# Tuning a minibinder against an acylphosphatase-like domain

The surface this binder covered was mostly helical, with aromatic and aliphatic side chains in the middle and charged ones around the rim. It belongs to an acylphosphatase-like domain-containing protein from unclassified Bacteroidota.

Target sequence, possibly one domain of the protein: MLMNTMNKHLDIFIEGKLERVDFNFYSQSAAIKFNVNAIYKNGDTRHIEIEVEGSTKNVEAYTNFLKEGALKSHIELFRTEEGIFRNIEGFTSLKVHKEKYGKIKKLLKKYRR

Starting minibinder, 64 residues: MFEFTISSESLGRELRGRYDPASRKFVLNVREPDGSSELAFSDEDKARAVAREIADEFLAAFSQ

A model of the two together, with the target as the first chain:
Amino acid sequence: MLMNTMNKHLDIFIEGKLERVDFNFYSQSAAIKFNVNAIYKNGDTRHIEIEVEGSTKNVEAYTNFLKEGALKSHIELFRTEEGIFRNIEGFTSLKVHKEKYGKIKKLLKKYRR
Amino acid sequence: MFEFTISSESLGRELRGRYDPASRKFVLNVREPDGSSELAFSDEDKARAVAREIADEFLAAFSQ
């Protein structure tokens, strides 16, 4: 990592029982939380691939959050590979859907116009 | 660049961020099953901080 020693590209491969959760939405919400750029590649209900880029600190925090976070019990295999930083932008996804509900209404009242 | 979209059709949720050059505001659009909201900020860092708060709430929905 000559010119980009502070930036990182990681390919994340996840296998498990992911059909009952919206892992794409979870991973993209985490990408906003950790200020990284991620592309969620949907393989099928048991395999998911994510490309993530950002500062090394933020990419590592994001990756650990996915591995050790709320959906940890649905993960059977978690693997990463380093790749060449490509300066990806924004979010791209093919969706795998399951219904979940959150408590966002309280937060919106705080900032509602 | 301040531009992003995350969404879940199954959860009926979306967070969209964009910069509006006409108003010179950083705009967050939030969609829930119960309705939508729009937030506007003149400060990009504040808009990003609020986006992170919303993302935290989205993530909290996955905790049991």

Every structure here was predicted and every binding verdict inferred from those predictions, with nothing measured. A script made each mutant from the incumbent, the best design so far.

## 1. I6A

I6, on the binder's first strand, lay against the target's F25, Q28, S29 and I32. For I6A, the model expected binding to rise, and the mutant became the incumbent.

Alanine kept only F25 and Q28, but new hydrogen bonds joined the binder's S7 backbone to target Q28 and binder R48 to target N35. A smaller side chain probably let the strand settle closer.

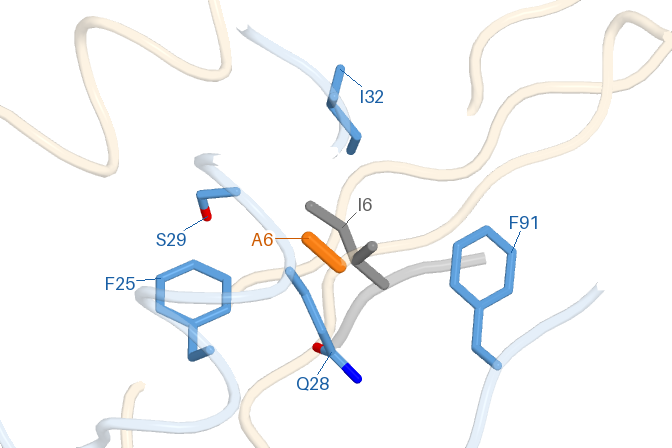
I6A near target F25, Q28, S29 and I32, with the old side chain gray, the new one orange and target residues blue. Dashes in these pictures mark polar contacts in a single prediction; the text follows the consensus of the predictions, so the two can differ.

## 2. A6M

The new A6, touching target F25 and Q28, was swapped for methionine. Relative to the incumbent, predicted binding deteriorated sharply, so alanine stayed.

Methionine reached target S29 and I32, as isoleucine had, but the binder shifted and both new hydrogen bonds disappeared. The extra bulk seemed to act as a wedge.

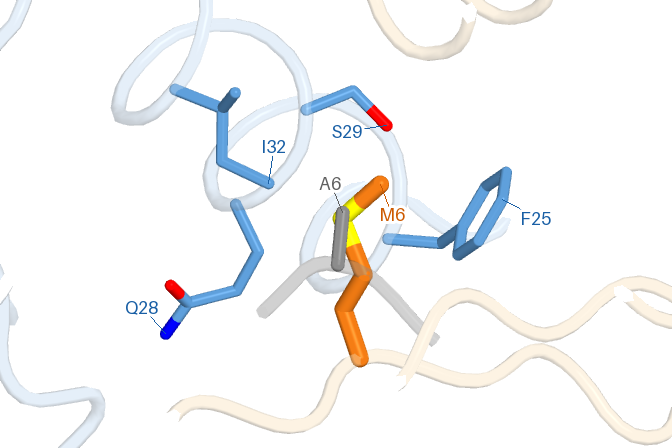
A6M beside target F25, Q28, S29 and I32.

## 3. F4E

The binder's F4, also on the first strand, rested on target I32. The F4E mutant was predicted to bind about as strongly as the incumbent and was not kept.

Glutamate still met I32, though the pose moved and contacts with target I104, L108 and Y111 were lost. An aromatic ring was apparently not essential here.

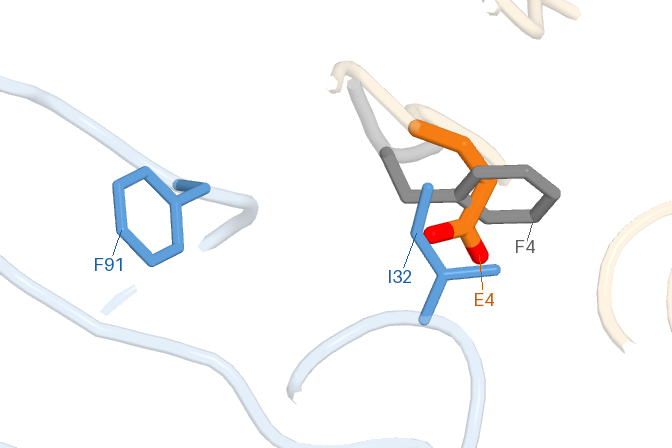
F4E with target I32 and F91.

## 4. A6Y/P33Y/A61F

Binder A6 touched target F25 and Q28, loop residue P33 grazed target Y101, and A61 on the binder's helix had no steady partner. Following these swaps, the binder was expected to bind far less tightly, and all three were dropped.

The model could not place it reliably. Crowding at position 6 would fit the methionine result, but the other swaps may have contributed.

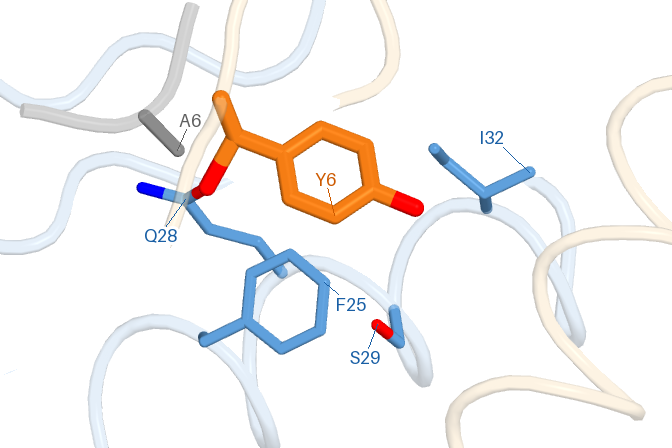
A6Y with target F25, Q28, S29 and I32.

## 5. A6R

Arginine alone replaced the binder's A6, next to target F25 and Q28. The model expected binding to fall steeply, and the incumbent stood.

No trustworthy pose emerged, leaving no contacts to read. A long, charged side chain was probably hard to accommodate in so close a fit.

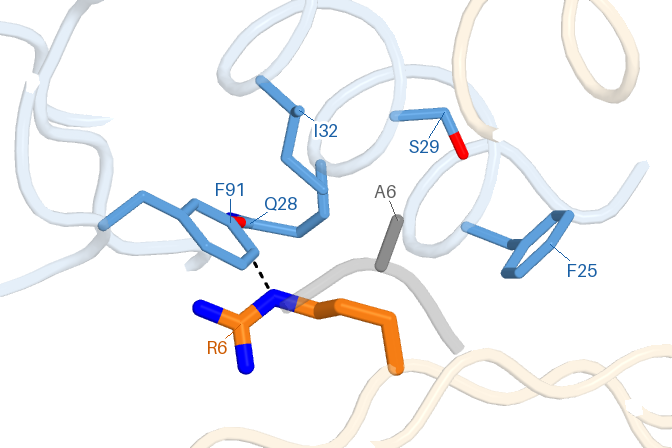
A6R with target F25, Q28, S29, I32 and F91.

## 6. E3N/S10K/R52A

In the binder's loops, E3 had no steady partner and S10 brushed target D22, while R52 on its helix leaned on target K33. Predicted binding improved over the incumbent, and all three swaps were carried forward.

In a shifted pose, N3 grazed target G90, K10 had no lasting contact, and A52 only skimmed K33. Binder D56 now packed against K33, while contacts with target I104, L108 and Y111 went. Removing a positive charge beside a lysine may have helped, but no swap was tested alone.

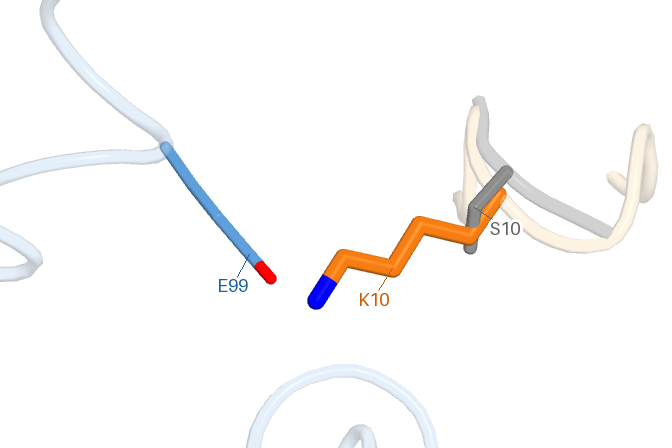
S10K with target E99, the old binder laid onto the new pose.

## 7. F62N

F62, near the end of the binder's helix, nestled among target F25, Y26 and L71. The F62N mutant was computed to bind much less strongly than the incumbent and was discarded.

The pose moved, and asparagine kept F25 and hydrogen-bonded to the backbone of target D22, but lost Y26 and L71. A polar bond seemed a poor trade for a ring covering a hydrophobic patch.

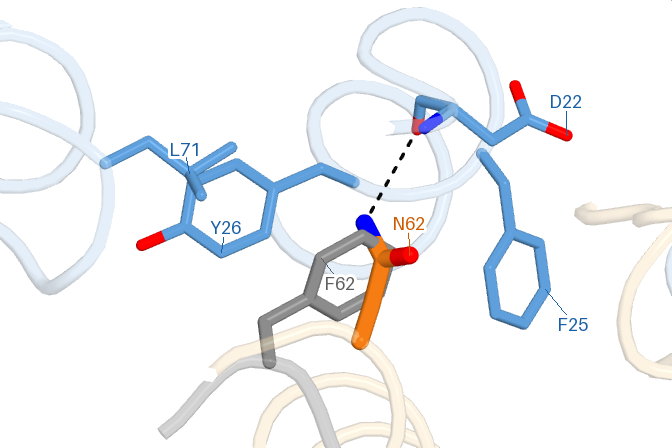
F62N with target D22, F25, Y26 and L71, the old binder laid onto the new pose.

## 8. A55L

A55 on the binder's helix faced target I32 and K33. Following A55L, the modelled binder held on far less tightly, so alanine remained.

Leucine added target S29, but the binder moved, separating its L15 from target I32, its R48 from N35 and its D56 from K33. As at position 6, a larger side chain appeared to gain locally while prying other contacts apart.

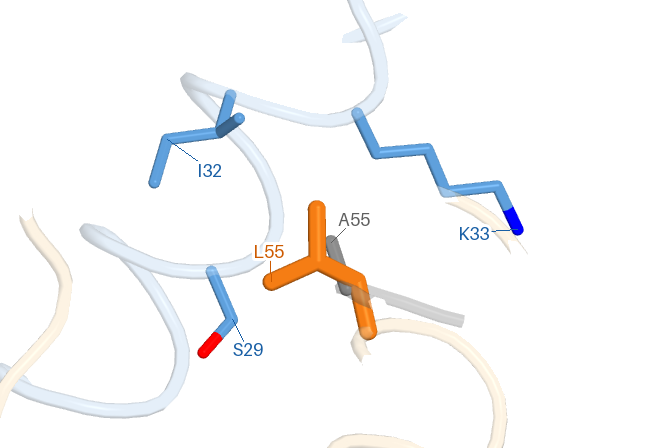
A55L against target S29, I32 and K33.

## 9. F4Y/R13H/F58M

Binder F4 sat on target I32, while R13 on the second strand grazed target F25 and F58 on the helix pressed against it. For this trio, the model expected a large fall in binding, and the mutant was rejected.

Y4 still met I32, and H13 and M58 both met F25, though binder D56 lost its packing with target K33. These contacts did little to explain the size of the drop or single out a cause.

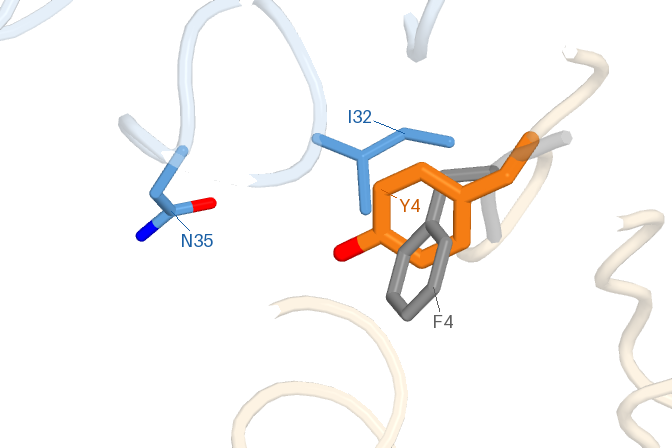
F4Y with target I32 and N35.

## 10. R13L

The binder's R13, at the edge of target F25, became leucine. Against the incumbent, predicted binding deteriorated badly, and arginine was retained.

Leucine packed against F25, and the pose shifted to bring binder V50 and E53 onto target Y111. Perhaps a closer contact with F25 drew the binder into a poorer position, but the contacts alone gave no clear reason.

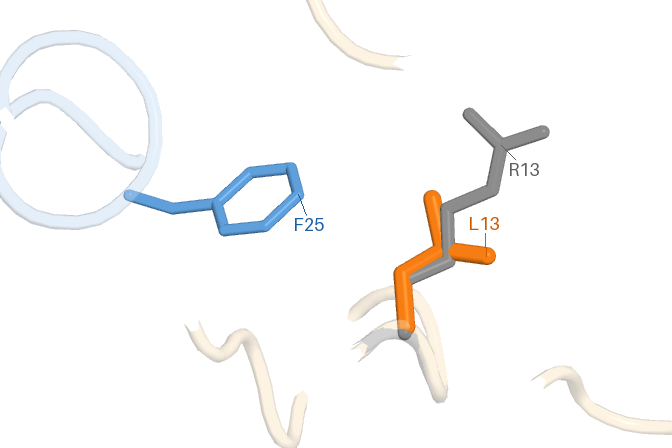
R13L with target F25, the old binder laid onto the new pose.

## 11. T5E/A51M/F62M

Binder T5 lightly touched target Q28, I32 and F91, A51 brushed I32, and F62 lay among target F25, Y26 and L71. This mutant was predicted to bind far more weakly than the incumbent and was set aside.

E5 met F91, M51 met I32, and M62 kept F25 and Y26 but lost L71. The shifted binder also picked up target K95, E99 and Y101. Losing L71 echoed F62N, making position 62 a plausible but unproven culprit.

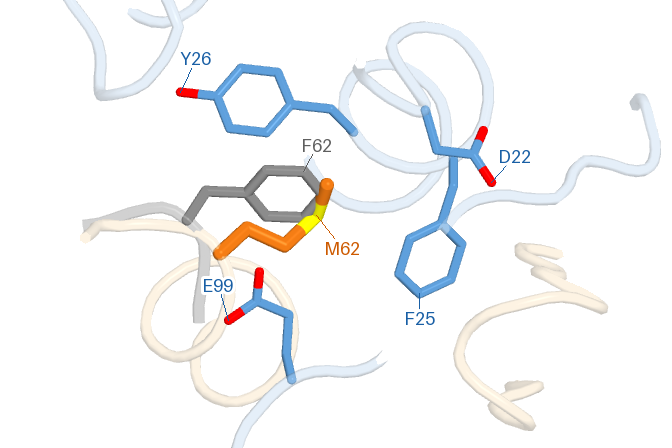
F62M with target D22, F25, Y26 and E99, the old binder laid onto the new pose.

## 12. M1S

The binder's first residue, M1, only just reached target E89. Following M1S, the binder was expected to bind more tightly, and it became the incumbent.

Serine's contact with E89 was also faint, while binder A55 gained target S29. A small polar residue may suit an exposed end near a glutamate, though the contacts offered little explanation.

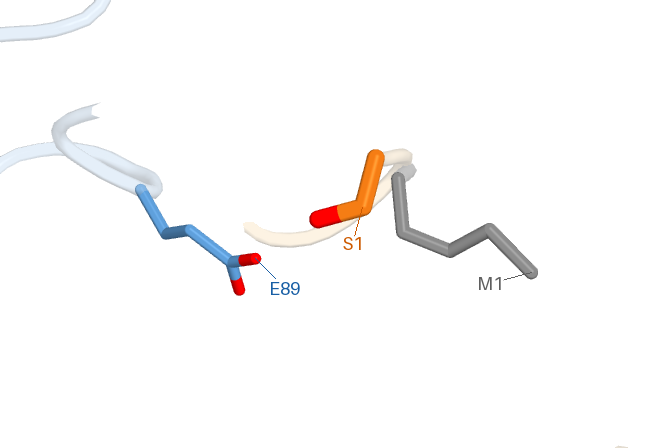
M1S near target E89.

## 13. F62L

Leucine replaced the binder's F62, the partner of target F25, Y26 and L71. The model expected binding to fall a long way, so phenylalanine stayed.

Leucine held F25 and Y26 but missed L71, and the pose shifted. Asparagine and methionine had missed it too, suggesting that the site needed the ring's shape and reach as well as its hydrophobicity.

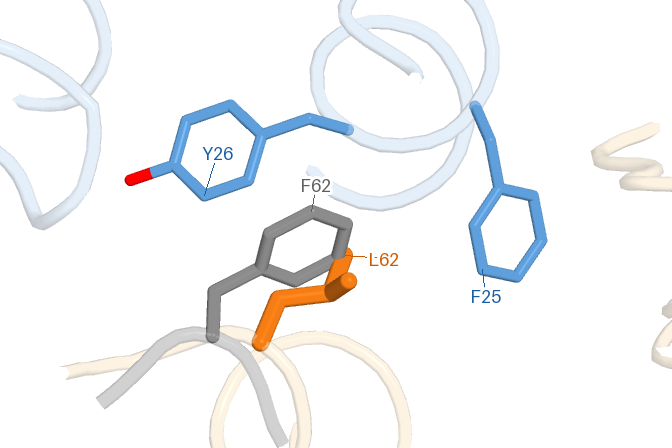
F62L with target F25 and Y26, the old binder laid onto the new pose.

## 14. T5K

T5 on the binder's first strand skimmed target Q28, I32 and F91. With T5K, predicted binding remained about level with the incumbent, which kept its place.

Lysine grazed Q28 and I32, and binder A55 lost target S29. Position 5 seemed peripheral enough to tolerate a long, flexible side chain.

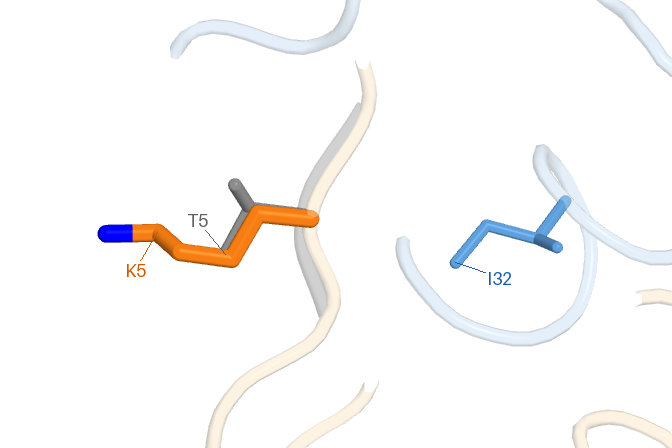
T5K near target I32.

## 15. A6L

The binder's A6, still against target F25 and Q28, became leucine. The mutant was computed to bind much less strongly than the incumbent and was dropped.

Leucine added target S29 and I32, but the pose moved, breaking the bond from binder S7 to Q28 and parting binder R48 from target N35. As with methionine, bulk probably held the strand away.

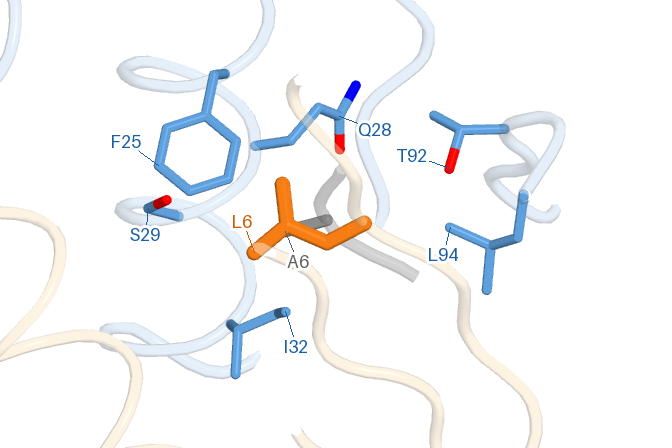
A6L with target F25, Q28, S29 and I32, the old binder laid onto the new pose.

## 16. F4Y

Binder F4, resting on target I32, became tyrosine, this time without other swaps. Following F4Y, the binder was predicted to bind more tightly, and the swap was kept.

Tyrosine made the same contact, so the gain had no obvious source, although a hydroxyl may suit a partly exposed site. The result suggested that mutant 9 had suffered from R13H, F58M or their combination.

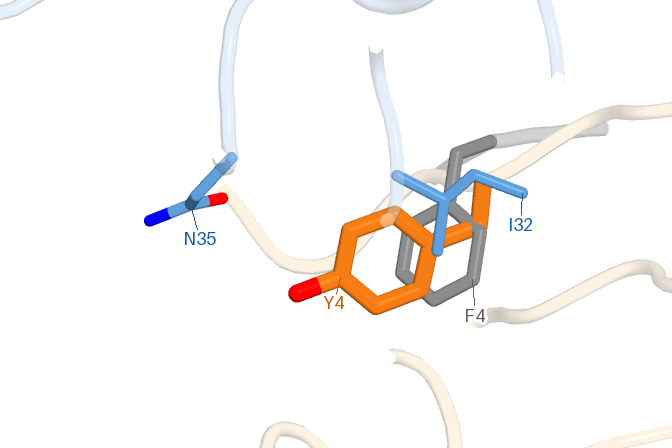
F4Y beside target I32 and N35.

## The best design

Mutant 16 was the overall best, carrying M1S/E3N/F4Y/I6A/S10K/R52A. Its predicted binding was far better than the starting design's, and its interface was modelled with confidence.

Final sequence: SFNYTASSEKLGRELRGRYDPASRKFVLNVREPDGSSELAFSDEDKARAVAAEIADEFLAAFSQ

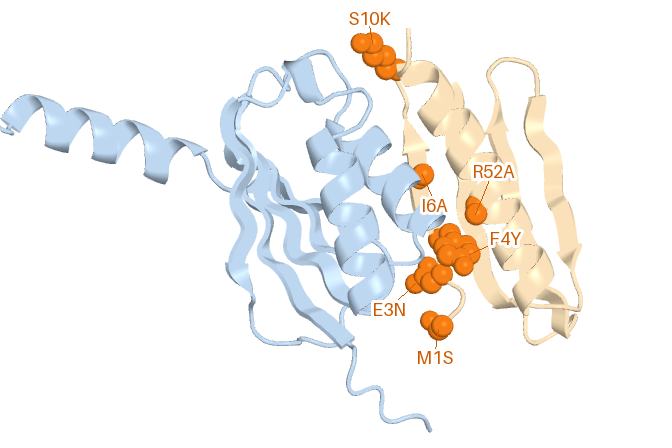
The final complex, with the target pale blue, the binder pale orange and side chains that differ from the start as orange spheres.

## What this target wants

The predictions favored a close hydrophobic fit over the target's F25-to-K33 stretch. Binder F62 covered target F25, Y26 and L71, and every replacement lost L71. Binder L11 and F58 also met F25, while L59, never varied, spanned target Y26, S29, A30, K33 and F65. Binder Y4 and L15 covered target I32, with tyrosine the best residue tried at position 4.

Alanine was favored at binder positions 6 and 55, apparently leaving room for polar contacts to form nearby. In the final model, the binder's S7 backbone bonded to target Q28, its R48 bonded to the backbone of I32 and K33, and its D56 formed a salt bridge with K33. At the rim, binder S1, S8 and K10 hydrogen-bonded to target E89, D22 and the R20 backbone, respectively.

The predictions argued against bulk at binder positions 6 and 55, leucine in place of R13, and giving up the ring at 62, while contacts with the target's C-terminal tail looked dispensable. They favored small side chains where the two proteins came closest, and phenylalanine where the binder had to reach target L71.